Side-chain substitutions in a minibinder directed at Blautia RecX

A protein surface rich in lysine and arginine poses a chemical problem for a binder. These side chains are charged at the tip, greasy along the stem and very flexible, and here they lie among acidic and aromatic residues, so a partner must reconcile charge, shape and the cost of displacing water. The target is the regulatory protein RecX from Blautia, possibly a single domain of it, and the binder is a 65-residue minibinder. All structures and binding outcomes described here are computed, and none comes from an experiment.

Target sequence: MESRREALDKFRSTQQEKLRLRIALQEFLRGQELPEAVREEYECYLRKRRRPAAEELIQAGEVAGLKILKDRKILDLNFLDFYLERARACGQTEVVAWLLGLKYREGFAEKDYEL

Starting binder sequence: MSRRDRLFERAARRAVRRARRRGIRITAEELFGSQAFYELLERSGVDPDGFDIDEAERIFDRVRA

Folding the sequences together gives this model.
């Protein structure tokens, strides 16, 4: 396994945006072994890329990761219908069930202001 | 600048104009979390999930200046 220092260096330097996203997700979701400043750096990036970050976990069927993103306010419910469509298209039944539960319980999430 | 970057810039200018008319100072985080902006990108032929975030932020900062 690549060291946390090596992962951070690659995250900061890579020109491959999909790789950058995957590193950030992997390292952020690994838990509390990160220094707070480094964890915040990954979280800041993930907030900017919140739709593709959620999409990556949806495709992988990673409900536990999606729950973490929700707890951190990174899982943006403005994209909920998009996430459901992606989960259905990927055949991720557990993700579909969890997202439908969210929609029922929280289904009137406040929209960002209109552009 | 690439065609994708020009189309992104056009969409961002529209977003900034709309925010300005409402007296709102939009941030990059707010813009990139907006479903309406992603729909505008799709209509403009821009892959909303494939853009380079650092370049997108630089374009947005230039547009907002």
């Amino acid at each position: 396994m690549e060291s946390r220092r090596e992962a951070l260096d690659k995250f900061r330097s890579t020109q491959q945006e999909k790789l950058r996203l995957r590193i950030a997700l992997q390292e952020f979701l690994r838990g509390q072994e990160l220094p707070e400043a480094v964890r915040e750096e990954y979280e800041c990036y993930l907030r900017k890329r919140r739709r593709p970050a959620a999409e990556e976990l949806i495709q992988a069927g990673e409900v536990a990761g999606l729950k973490i993103l929700k707890d951190r306010k990174i899982l943006d419910l403005n994209f909920l219908d998009f996430y459901l469509e992606r989960a259905r298209a990927c055949g991720q039944t557990e993700v579909v069930a969890w997202l439908l539960g969210l929609k029922y319980r929280e289904g009137f999430a406040e929209k960002d202001y209109e552009l | 600048m690439s065609r994708r970057d020009r189309l992104f810039e056009r969409a961002a200018r529209r977003a900034v104009r709309r925010a300005r008319r409402r007296g709102i100072r939009i941030t990059a985080e707010e813009l990139f979390g907006s479903q309406a902006f992603y729909e505008l990108l799709e209509r403009s032929g821009v892959d909303p999930d494939g853009f380079d975030i650092d370049e997108a932020e630089r374009i947005f900062d230039r547009v907002r200046a």

Each variant is made from, and compared with, the best design so far, called the reference. The first reference is the starting binder, which the prediction cannot place on the target with confidence.

The substitution D52->N, in the binder loop that precedes helix 4, is expected to help. With aspartate there is no reliable complex to inspect, whereas the new asparagine rests against target E17 and forms a hydrogen bond with it. The two side chains are nearly the same size, but the amide is neutral and can donate a hydrogen bond, so the exchange plausibly replaces repulsion between two carboxylates with a compatible pairing. This variant becomes the reference.

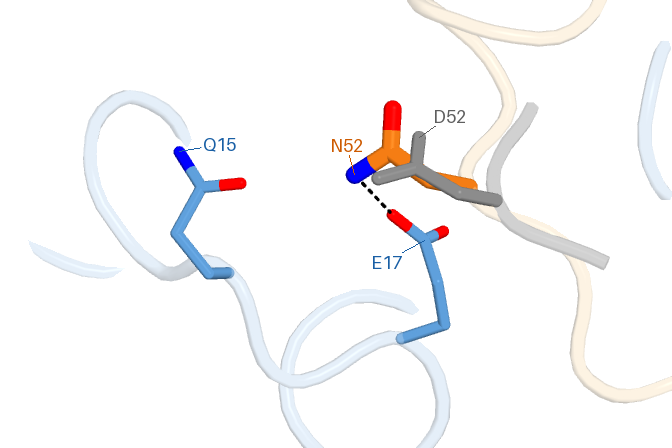
Binder D52->N near target Q15 and E17, with the old side chain in gray, the new one in orange and the target's residues in blue. In every panel, a dashed line is a polar contact in that particular model; some don't hold up in repeat predictions, and the text doesn't count them.

Combining Y38->F in binder helix 3 with E57->Q in helix 4 gives a variant that comes out behind in the prediction. In the reference, binder Y38 lies against target R51 and F79, while binder E57 leans on target K48 and forms a salt bridge with it. The variant gives up a hydroxyl and a negative charge, and its position on the target becomes uncertain. Loss of the salt bridge is a reasonable suspect, but the two effects cannot be separated. Neither substitution is kept.

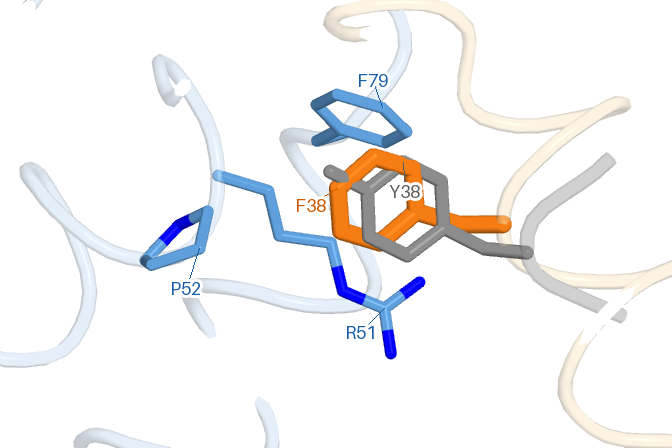
Binder Y38->F, shown with target R51, P52 and F79.

With D54->E, in binder helix 4, predicted binding is reduced. The aspartate makes a salt bridge with target R20, and the glutamate variant has no dependable docking arrangement. Since the charge is the same, the extra methylene may put the carboxylate in a less useful place or add flexibility that costs more to restrain. Aspartate stays.

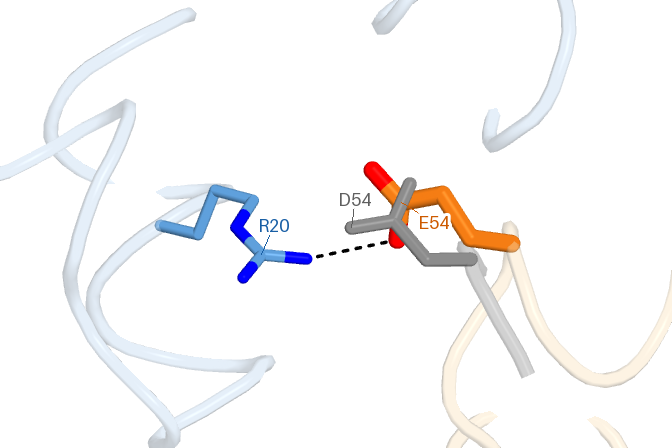
Binder D54->E beside target R20.

The variant Q35->L, in binder helix 3, is inferior by the score. Glutamine sits against the ring of target F79, a neighbor that might seem to suit leucine, yet the variant cannot be docked with confidence. The position may need a slender, unbranched side chain with a polar end more than it needs added hydrophobicity. The reference is unchanged.

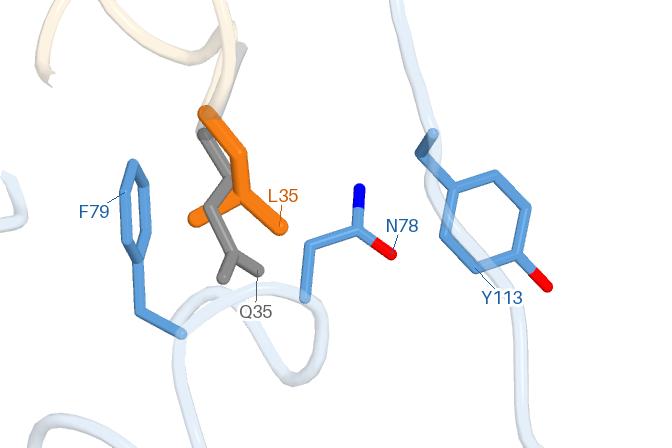
Binder Q35->L, shown with target N78, F79 and Y113.

Predicted binding is essentially unchanged by F51->L, in the binder loop before helix 4. Phenylalanine only grazes target E17 and R49, and leucine does the same. An aromatic ring that contributes so little contact is apparently dispensable, but its replacement brings no advantage and is not carried forward.

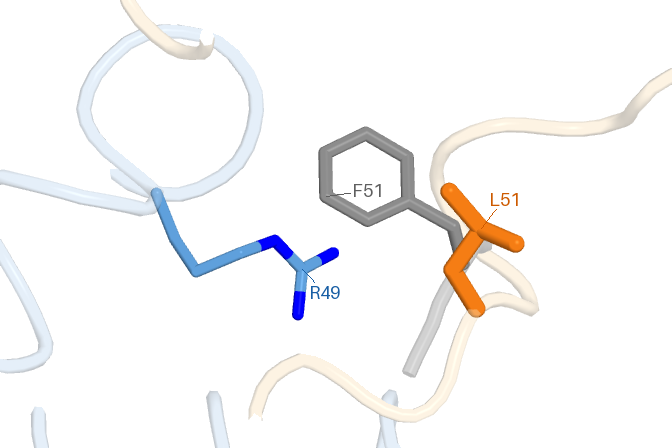
Binder F51->L next to target R49.

Together, Q35->P in binder helix 3 and I53->Y in helix 4 are expected to hurt. Before the change, binder Q35 contacts target F79, and binder I53 nestles among target Y45, K48 and R49; afterward no convincing complex is found. Proline removes both the side-chain amide and a backbone hydrogen-bond donor, and tyrosine may be too large for the space that isoleucine occupies. Either or both could be responsible, and both are dropped.

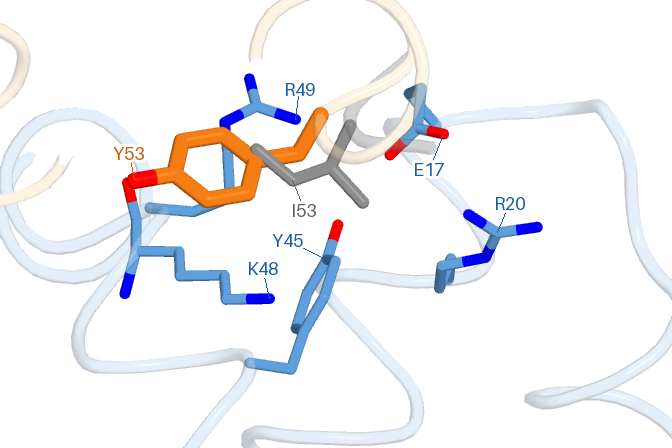
Binder I53->Y among target E17, R20, Y45, K48 and R49.

A variant carrying A28->R, in binder helix 2, comes out ahead in the prediction. Neither alanine nor arginine makes a lasting contact with the target. Elsewhere, binder D47 gains a salt bridge with target K18, while binder F32 loses its snug contact with target K48 and binder E42 loses its salt bridge with target R51. These mixed changes do not explain the gain, which may be indirect. The variant becomes the reference, carrying R28 along with N52.

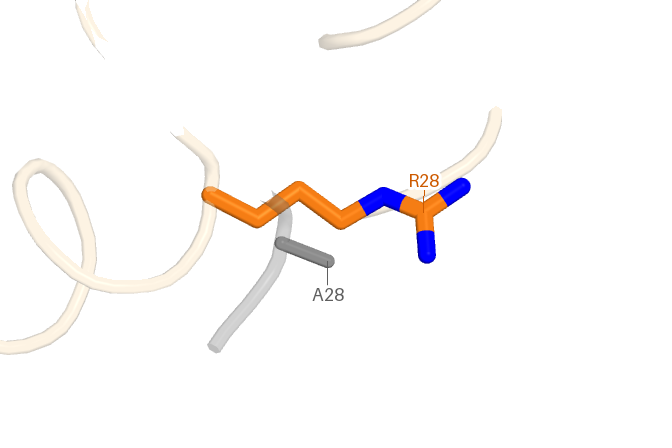
Binder A28->R, with no target residue close enough to be drawn.

Predicted binding is sharply reduced by Q35->Y, in binder helix 3. In the current reference the glutamine forms a hydrogen bond with target R51 and fits against target F79 and F82. With tyrosine, the binder no longer settles into a credible position. Tyrosine can also form hydrogen bonds, but its rigid ring probably cannot follow the same path past the two phenylalanines. As with leucine, the result suggests a need for glutamine's particular mix of shape and polarity, and Q35 is retained.

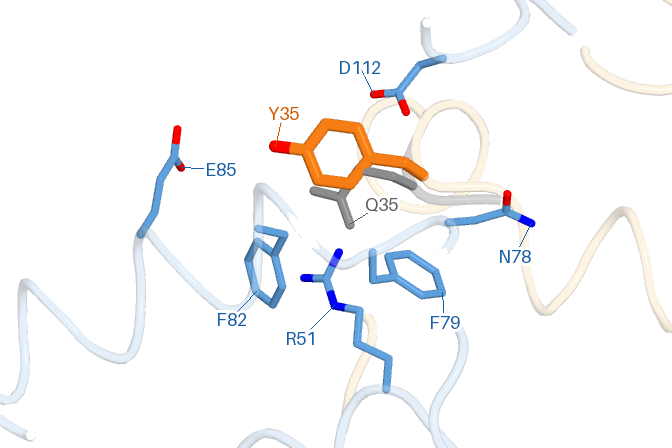
Binder Q35->Y, shown with target R51, N78, F79, F82, E85 and D112.

The pair F32->Y, in binder helix 2, and F51->I, in the loop before helix 4, is far superior by the score. Binder F32 only brushes target K48, R50 and F79, whereas Y32 lies firmly against K48, where an aromatic face can suit the lysine's hydrocarbon stem. Binder I51 remains as marginal to target E17 and R49 as phenylalanine was. The contacts point toward position 32, but no variant isolates either substitution, so the gain belongs to the pair.

The surrounding interface also shifts. Binder E42 recovers its salt bridge with target R51, and binder R28 comes close to the similarly charged target K48. Binder R18 loses contact with target L115, and backbone hydrogen bonds disappear between binder E29 and target R50 and between binder G33 and target N78. Both substitutions enter the reference.

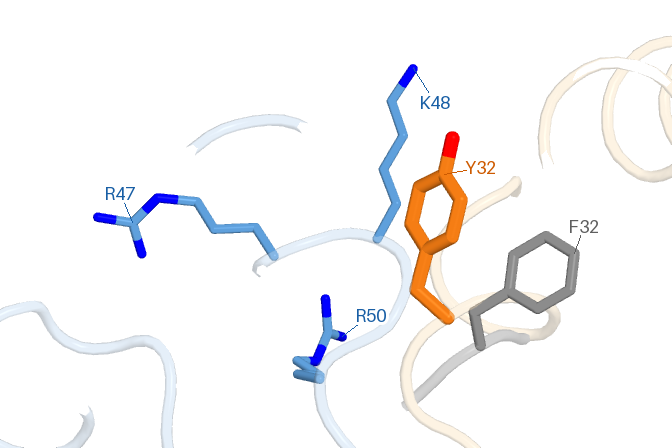
Binder F32->Y near target R47, K48 and R50.

The substitution Y32->D, in binder helix 2, is expected to hurt badly. The tyrosine's contact with target K48 gives way to a complex that cannot be modelled reliably. An acid might appear a natural partner for lysine, but aspartate is short and offers little surface for the stem to lie on, which suggests that ring contact matters more here than opposite charge. Tyrosine stays.

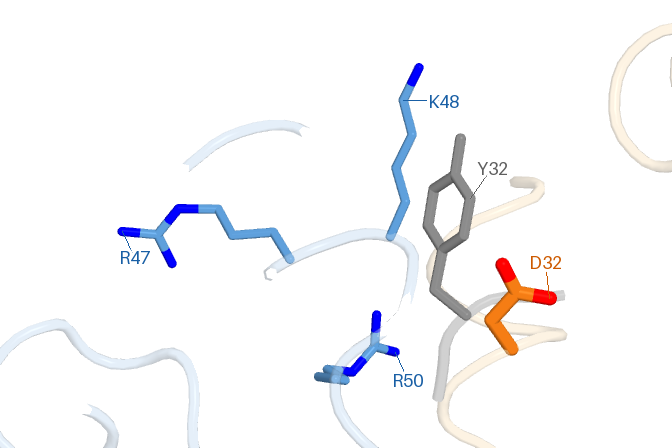
Binder Y32->D, shown with target R47, K48 and R50.

With E30->N, also in binder helix 2, the prediction comes out about level with the reference. Neither residue holds a persistent contact with the target, consistent with little need for a charge at this position. Binder F37 gains a contact with target L115, without a clear overall benefit. The substitution is not adopted.

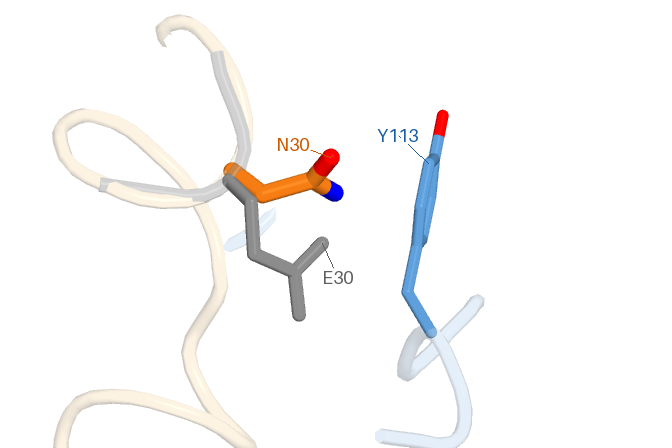
Binder E30->N in the vicinity of target Y113.

The variant N52->S, in the loop before binder helix 4, falls far behind in the prediction. Asparagine touches target E17 and forms a hydrogen bond with it, while serine leaves the binder without a well-defined placement. Serine is neutral and can donate a hydrogen bond, but it is shorter. Taken with the original aspartate, this suggests that removing the negative charge is not enough, and that the amide's reach or its effect on the loop's shape also matters. N52 is kept.

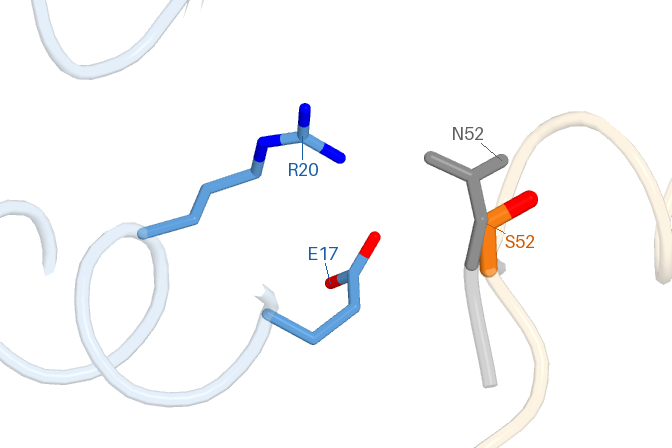
Binder N52->S near target E17 and R20.

Predicted binding is improved by G33->R, in binder helix 2. Glycine makes only fleeting contact with target R50, D76, N78 and F79. Arginine forms a salt bridge with target D76 and a hydrogen bond with target Y113, and it lies along both Y113 and target R50. These interactions apparently outweigh the nearby positive charge of R50.

Other contacts rearrange as well. Binder I51 replaces binder D49 in a backbone hydrogen bond with target R49, and binder I53 gains both contact and a backbone hydrogen bond with target E17. The hydrogen bond from binder N52 to E17 is lost, as is the salt bridge from binder E29 to target R50. This variant becomes the reference.

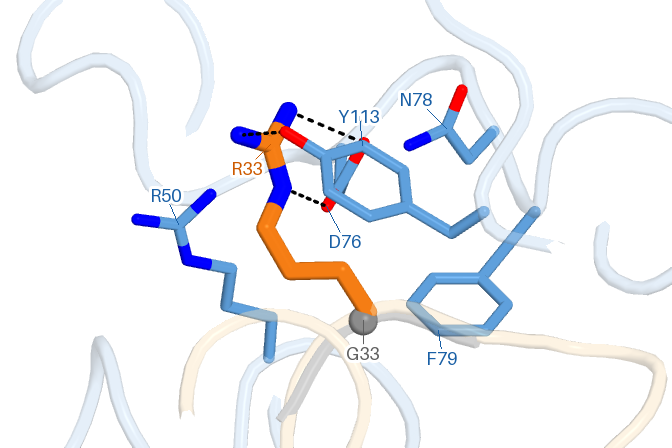
Binder G33->R among target R50, D76, N78, F79 and Y113.

The substitution S34->L, in the binder loop between helices 2 and 3, is markedly inferior by the score. Serine forms a hydrogen bond with the backbone of target Y113 and tucks against Y113 and target L115. The leucine variant yields no trustworthy complex. Despite the hydrophobic neighbors, the position seems to call for a small polar residue, since leucine cannot supply a side-chain hydrogen bond and may crowd the target's backbone. Serine is retained.

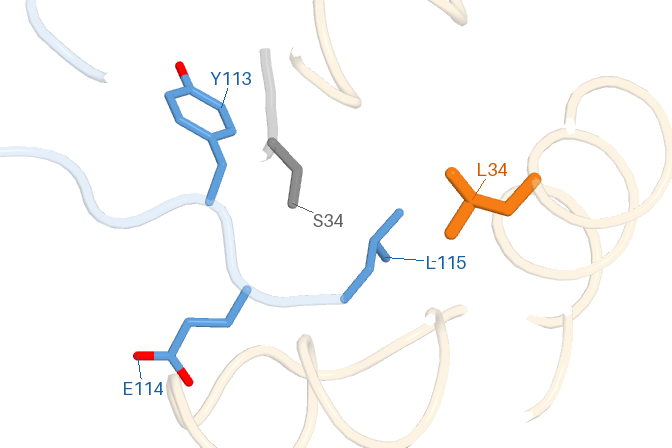
Binder S34->L with target Y113, E114 and L115, the variant laid onto the earlier design's pose.

With Y32->R, in binder helix 2, predicted binding is greatly reduced. The reference holds the tyrosine against target K48, and without it the docking is again unresolved. Repulsion from the lysine may contribute, but aspartate also fares badly here, so the simpler inference is that both lack the neutral aromatic ring. The reference keeps Y32.

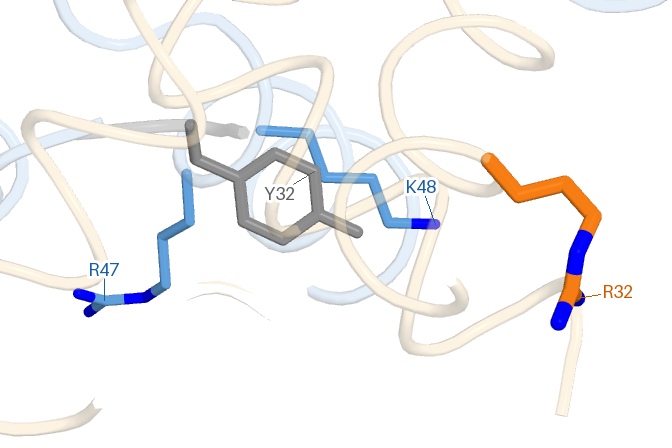
Binder Y32->R with target R47 and K48, the variant laid onto the earlier design's pose.

The substitution E30->D, in binder helix 2, is expected to make little difference. In this reference the glutamate rests against target Y113 and L115, and aspartate preserves both contacts. Binder R28 is no longer close to the positive charge of target K48, but no net gain follows. As with asparagine, the position tolerates a shorter polar side chain. Glutamate remains.

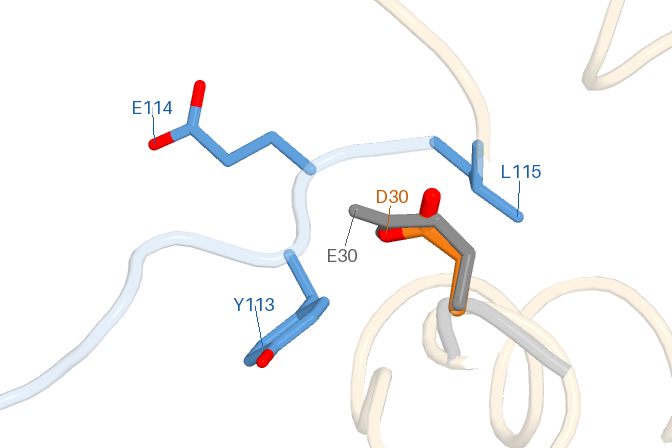
Binder E30->D beside target Y113, E114 and L115.

The best design overall carries A28->R, F32->Y, G33->R, F51->I and D52->N. It comes out far ahead of the starting binder in the prediction, and its interface is modelled with confidence.

Final binder sequence: MSRRDRLFERAARRAVRRARRRGIRITREELYRSQAFYELLERSGVDPDGINIDEAERIFDRVRA

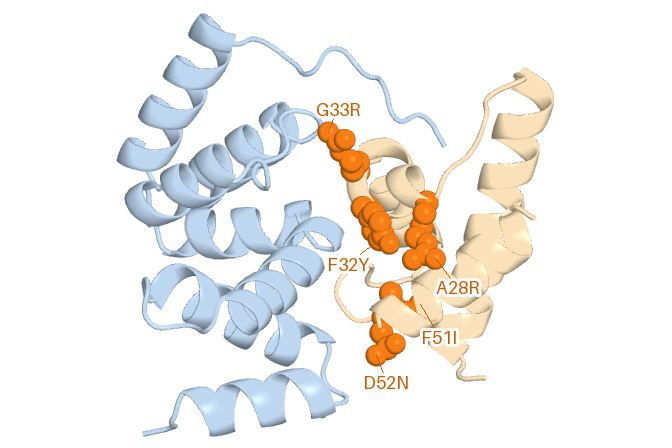
The whole final complex, with the target in pale blue, the binder in pale orange and the side chains that differ from the start as orange spheres.

For this target, the predictions favor a closely fitted stretch at binder positions 32 to 35. It consists of an aromatic residue, preferably tyrosine, against target K48; an arginine reaching target D76 and Y113; a small serine bonded to the Y113 backbone; and a glutamine meeting target R51, F79 and F82. They also favor N52, D54 and R28, although none of these holds a steady attractive contact in the final model.

Further support in that model comes from binder Y38 against target R51 and F79, and binder I53 against target E17, Y45, K48 and R49; both were changed only in paired variants. Binder A15, F37 and F60 gather around target L115. Salt bridges join binder E42, D47 and E57 to target R51, K18 and K48, respectively, and binder R22 to target E114.

Binder position 30 accepts the short polar residues tried, and position 51 accepts aliphatic ones. The predictions argue against either charge at 32, leucine at 34, leucine or tyrosine at 35, aspartate or serine at 52, and a longer acid at 54. On this surface they reward side chains of suitable length and hydrogen-bonding geometry, and simply adding hydrophobic bulk or an opposite charge is not expected to be enough.